User: The target is Chitin-binding type-3 domain-containing protein, from Eubacteriales.

Target sequence: MSVQHKRTSIKNKPKTVEELTAQGAELERKVSELEQSGGGASPAMQAAVMSARLTMNDEIKAGKRTGTDVVACEALFEEWKPGKYEKDDVRVHDGQVWRCCQPHDNKNNPDIEPGKSPAQWVPYHTTDPKKEKPFIQPTMAEDSYQKGEVCLWTDGKVYRSTMETANAYSPADYPQGWEVVDME

Starting minibinder: QSPSEIARRLARASKALLEILEAYYERSEENGLSEQEIANVREAIREAREFLRIYRRAERALSQ

Computed backbone of the complex, before any changes:
């Protein structure tokens, strides 16, 4: 240790190439191990997530949750797979959160899929521009954007619906029904 | 995806889950959680905080 009058201190020494390589390899191994175990691997985590999911599902069925609430809790929901579905089942698919609005079974109807089947699956929209989702073209009132709900448009900008009623138009088709959100 | 981008994605997921579980924990009495359910949520919160710390550290170290 030399030198309080020097600008360099021992704690600021550059790491050697060998040390940086070893640290990088260890961190890569750690990230890979944690990715494999996922965010819900432990029994306590799995139980807590299931408990929270069931509570959220109950509140959705009771009409107590907005699309903003549901999208904020996206991490709780299961990924969609072909299966048997009941009304108000919630699944994640293609980066969107979907609600089953019509019961069905993919065994009998293999082509029903969120994003392709608006009669059975409607997306949740959010008012939070930090959780914006890519625009989904509405086909009916139920999948339309309500006032304040946002989408990410193909130009990379976030738009908020300004219509007092359900908005079934894209930002390109009806620009007057949308405003650009300043994301700072 | 690079290892740094994977770490960033995992950090974001851990943070989102942590916020959800903390809010759920705050409503534990309202939701009538049992002692065991509360213990599971508390442990899950602790685990999510540790994952967040690890992934953020990995992201910074790997993003040169």
């Amino acid at each position: 240790m030399s030198v309080q009058h020097k600008r360099t201190s021992i704690k600021n020494k550059p790491k050697t190439v060998e040390e940086l390589t070893a640290q990088g390899a260890e961190l890569e191994r750690k990230v890979s191990e944690l990715e494999q175990s996922g965010g819900g691997a432990s029994p306590a985590m799995q139980a807590a997530v299931m408990s929270a999911r069931l509570t959220m599902n109950d509140e959705i069925k009771a009409g107590k949750r907005t699309g903003t609430d549901v999208v904020a809790c996206e991490a709780l929901f299961e990924e969609w797979k072909p299966g048997k579905y009941e009304k108000d089942d919630v699944r994640v698919h293609d980066g969107q959160v979907w609600r089953c609005c019509q019961p069905h079974d993919n065994k009998n109807n293999p082509d029903i899929e969120p994003g392709k089947s608006p009669a059975q699956w409607v997306p949740y929209h959010t008012t939070d521009p930090k959780k914006e989702k890519p625009f989904i073209q509405p086909t009916m009132a139920e999948d339309s954007y309500q006032k304040g709900e946002v989408c990410l448009w193909t130009d990379g900008k976030v738009y908020r619906s300004t219509m007092e009623t359900a908005n079934a138009y894209s930002p390109a088709d009806y620009p007057q029904g949308w405003e650009v959100v300043d994301m700072e | 995806q690079s290892p740094s981008e994977i770490a960033r994605r995992l950090a974001r997921a851990s943070k989102a889950l942590l916020e959800i579980l903390e809010a759920y924990y705050e409503r534990s009495e309202e939701n009538g959680l049992s002692e065991q359910e509360i213990a599971n949520v508390r442990e899950a919160i602790r685990e999510a905080r540790e994952f967040l710390r690890i992934y953020r550290r990995a992201e910074r170290a790997l993003s040169q």

Every structure here is modelled, and every effect on binding is a prediction rather than a measurement.

What does E to Y at binder position 47 do?

Reply: It gives a far poorer predicted binder. E47, on helix 2, hydrogen bonds to S42 in a target loop, whereas the tyrosine variant cannot be placed reliably on the target. Losing that bond may be the cause. The starting design remains the incumbent, the best so far, on which the next substitution is made.

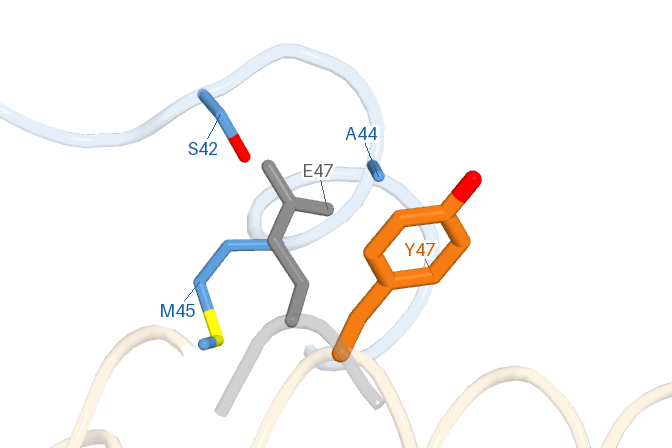
E to Y at position 47, with the old side chain in gray, the new one in orange, and target residues S42, A44 and M45 in blue. Each close-up shows one of several predicted models, with close polar atoms joined by dashes; a bond that most other predictions lack is treated as absent in the text.

User: What about F to K at position 51?

Reply: The modelled interface improves greatly. On helix 2, F51 rests against target L34, while the lysine only grazes target G40, and binder L62 gains contact with target E28. A flexible, polar side chain may suit this glycine-rich stretch better than an aromatic ring. This variant becomes the incumbent.

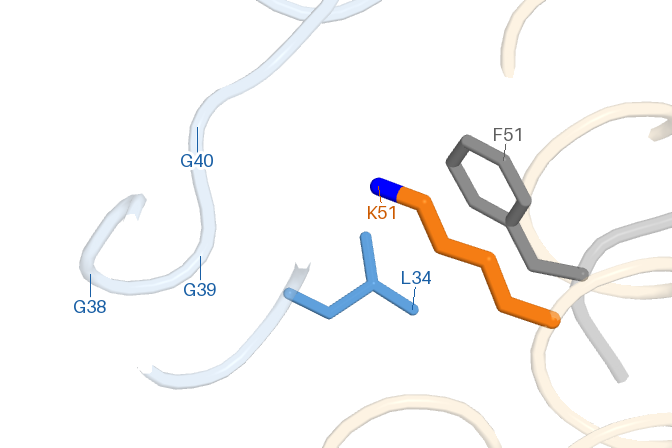
F to K at position 51, with target L34, G38, G39 and G40.

User: And N to D at position 40?

Reply: This is a much poorer predicted binder, so N40 stays. Both side chains reach from helix 2 to target A44 and A47, so the contacts do not explain the difference. One possibility is that a charge is costly beside these nonpolar alanines.

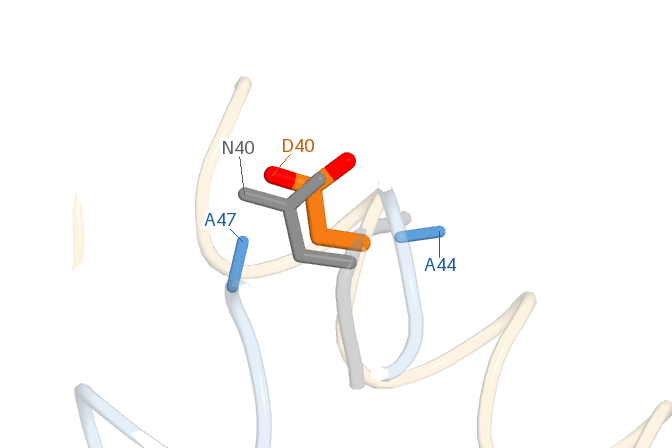
N to D at position 40, with target A44 and A47.

User: How does A to L at position 58 fare?

Reply: The result is a better predicted binder, and L58 joins the incumbent. The alanine on helix 2 scarcely reaches target L27 and V31, but leucine settles against target K30 and V31. Its added nonpolar surface seems to outweigh the lost contact between binder L62 and target E28.

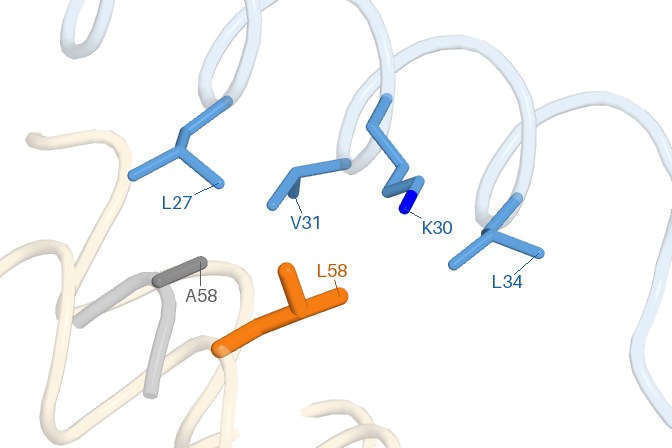
A to L at position 58, with target L27, K30, V31 and L34.

User: What happens with Y to Q at position 24?

Reply: The modelled interface deteriorates sharply. From helix 1, Y24 lies against target S51, A52 and T55, and hydrogen bonds to S51, its backbone and T55. Glutamine retains only the A52 contact. Although it is polar, it probably lacks the reach and broad ring needed here. The incumbent keeps Y24.

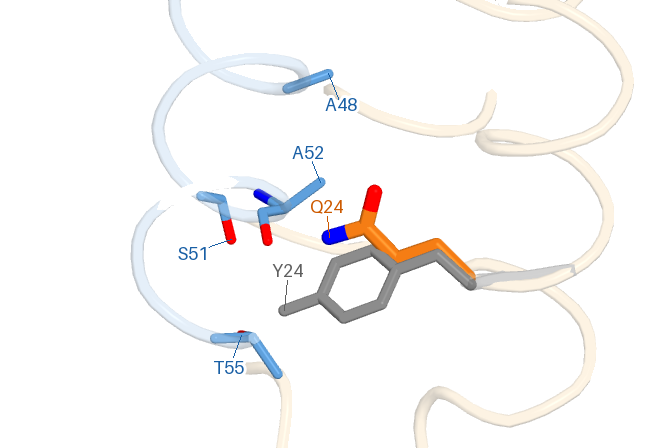
Y to Q at position 24, with target A48, S51, A52 and T55.

User: The next trial is E to Q at position 47. How does it compare?

Reply: It is a far poorer predicted binder and is set aside. In the incumbent, E47 hydrogen bonds to target S42 and leans on target M45. With glutamine, no dependable binding arrangement emerges. Since glutamine is similar in size and tyrosine also fares badly, the negative charge may be what matters.

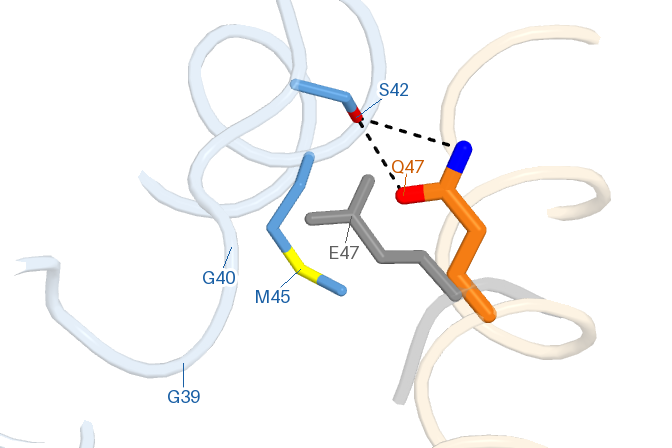
E to Q at position 47, with target G39, G40, S42 and M45.

User: What does L to H at position 62 do?

Reply: The modelled interface holds about level, so the incumbent retains L62. Near the end of helix 2, leucine contacts target L27, and histidine adds target G24. Elsewhere, binder L17 loses target V49, binder L58 loses target V31, and binder K51 loses a hydrogen bond to the backbone of target G39. The gain and losses may offset each other.

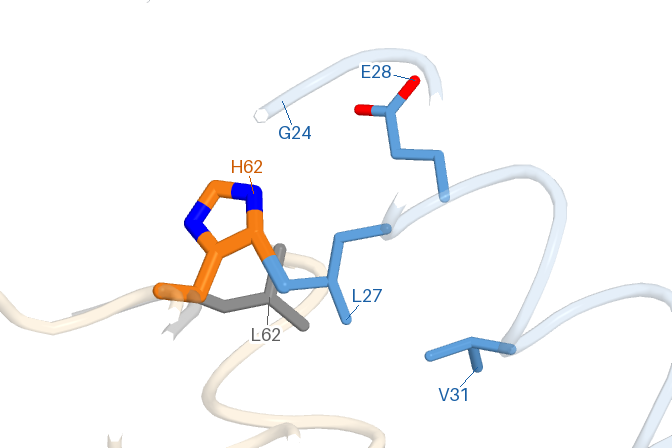
L to H at position 62, with target G24, L27, E28 and V31.

User: And A to I at position 48?

Reply: A much poorer predicted binder results, and the alanine stays. On helix 2 it only brushes target M45. Isoleucine makes fuller contact, but binder L17 and L21 both lose M45, and L21 also loses the target's own A48. The extra bulk appears to disturb the seating of helix 1.

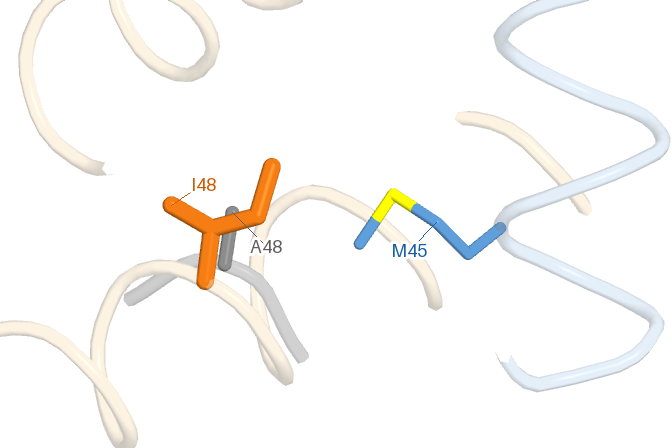
A to I at position 48, with target M45.

User: How about A to R at position 13?

Reply: The modelled interface improves, and R13 is carried forward. The alanine on helix 1 has no consistent target contact, and arginine just skims target A75. Binder L17 shifts from target M45 and V49 to A75, while binder I20 loses A75. These contacts offer no clear explanation for the gain.

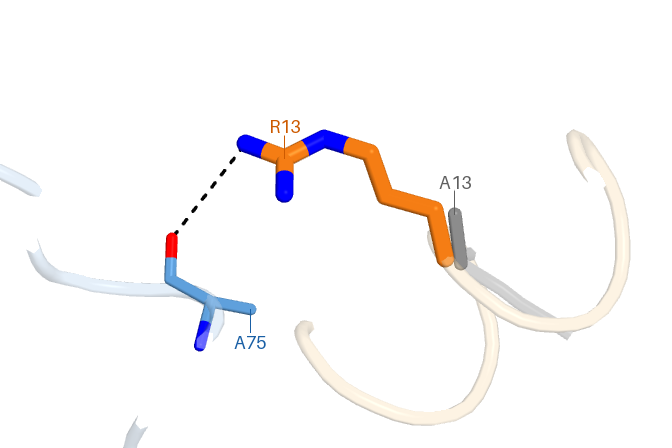
A to R at position 13, with target A75.

User: What comes of A to W at position 48?

Reply: This variant is a far poorer predicted binder, leaving the incumbent unchanged. Tryptophan turns alanine's faint contact with target M45 into a firm one, and binder K51 also meets M45. However, binder L21 loses M45 and binder N40 loses target A44. As with isoleucine, a larger residue seems to gain its contact at other residues' expense.

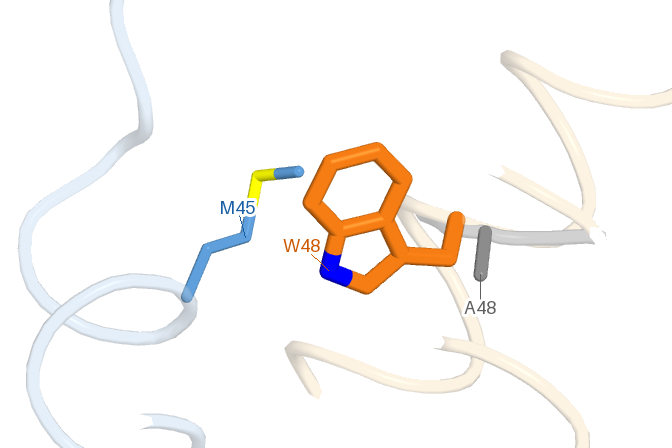
A to W at position 48, with target M45.

User: What about I to A at position 6?

Reply: It is a comparable predicted binder, and the incumbent keeps I6. Early in helix 1, isoleucine sits against target V31 and E35, which alanine hardly reaches. Binder L17 also trades target A75 for M45. The packing at position 6 therefore seems dispensable.

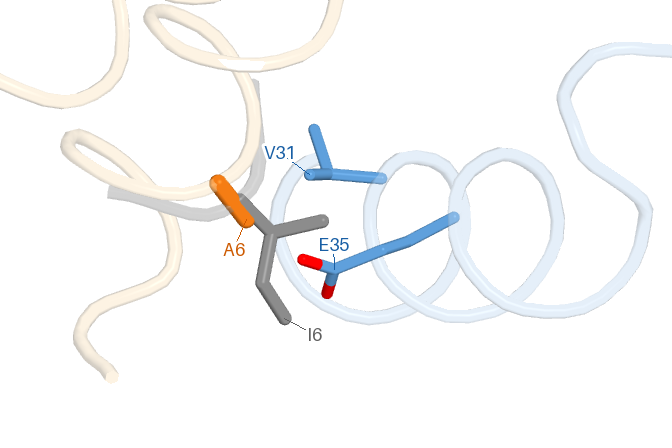
I to A at position 6, with target V31 and E35.

User: How does A to I at position 44 turn out?

Reply: The modelled interface deteriorates severely, so the substitution is dropped. Binder A44, on helix 2, nestles against target M45, and the isoleucine variant has no trustworthy placement. A branched side chain probably cannot fit where the helices approach so closely.

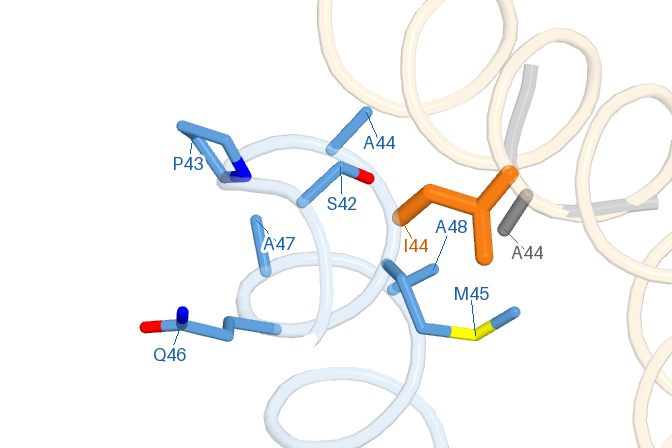
A to I at position 44, laid onto the incumbent's pose, with target S42 through A48.

User: And K to I at position 51?

Reply: That makes a much poorer predicted binder, and K51 stays. Lysine lightly touches target G38, while isoleucine finds no lasting partner. Helix 1 contacts also shift: binder I6 and L10 exchange target E35 for L27, L10 gains target V31, and binder P3 loses target E28. With both phenylalanine and isoleucine well behind lysine, this position appears to disfavor hydrophobic residues.

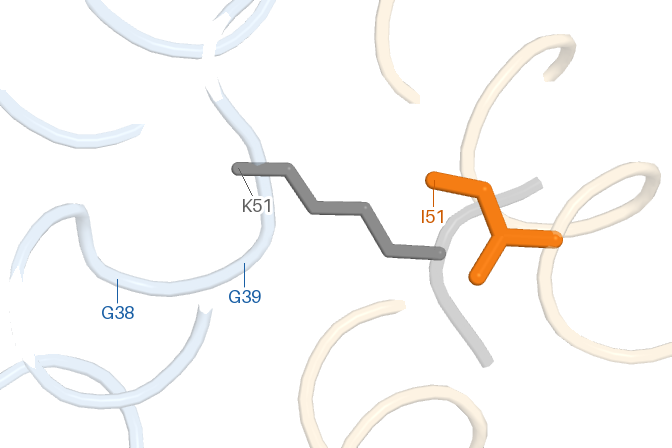
K to I at position 51, with target G38 and G39.

User: What does E to F at position 37 do?

Reply: The modelled interface deteriorates, and the incumbent keeps E37. Either residue on helix 2 makes only glancing contact with target S51, so the contacts leave the result unexplained. Phenylalanine may simply expose a nonpolar ring with little to bury it against.

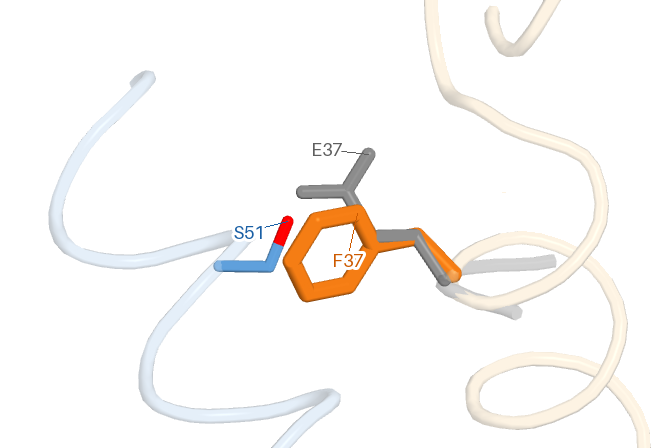
E to F at position 37, with target S51.

User: How about A to K at position 44?

Reply: Lysine yields a far poorer predicted binder, so the alanine stays. Where binder A44 fits against target M45, the lysine variant gives no reliable bound arrangement. Charged lysine and nonpolar isoleucine share this outcome, which suggests that size is the problem.

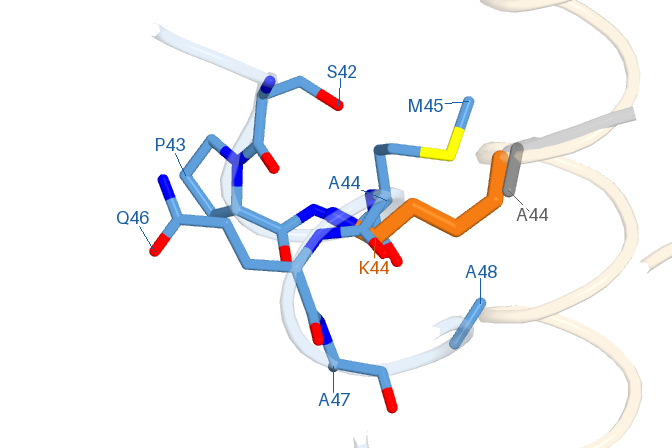
A to K at position 44, laid onto the incumbent's pose, with target S42 through A48.

User: Which design is best overall?

Reply: It is the incumbent carrying F to K at position 51, A to L at position 58 and A to R at position 13. It is a far better predicted binder than the start, and its interface is modelled with confidence.

Final sequence: QSPSEIARRLARRSKALLEILEAYYERSEENGLSEQEIANVREAIREAREKLRIYRRLERALSQ

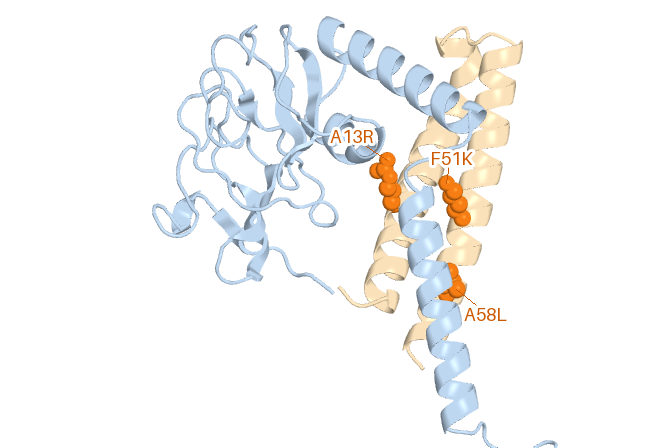
The whole final complex, with the target in pale blue, the binder in pale orange, and side chains that differ from the start as orange spheres.

User: What does this target want from a binder?

Reply: The predictions favor specific polar contacts around a close-fitting nonpolar center. On the binder, that means tyrosine at 24 to bond with target S51 and T55, glutamate at 47 for target S42, and neutral asparagine at 40 beside target A44 and A47. Binder positions 44 and 48 do best as small alanines next to target M45. Leucine at 58 supplies packing against target V31, while lysine at 51 and arginine at 13 are favored despite little direct contact.

The modelled interface also includes nonpolar contacts from binder L17, I20, L21, V41 and Y55, and salt bridges from binder R9 and R27 to target E35 and E59, respectively, though no trial substitutes these residues. Binder positions 6 and 62 tolerate the replacements tried.

The predictions argue against added bulk at 44 or 48, hydrophobic residues at 51, phenylalanine at 37, aspartate at 40, and giving up Y24 or E47. They favor a larger side chain only where the rest of the interface can accommodate it.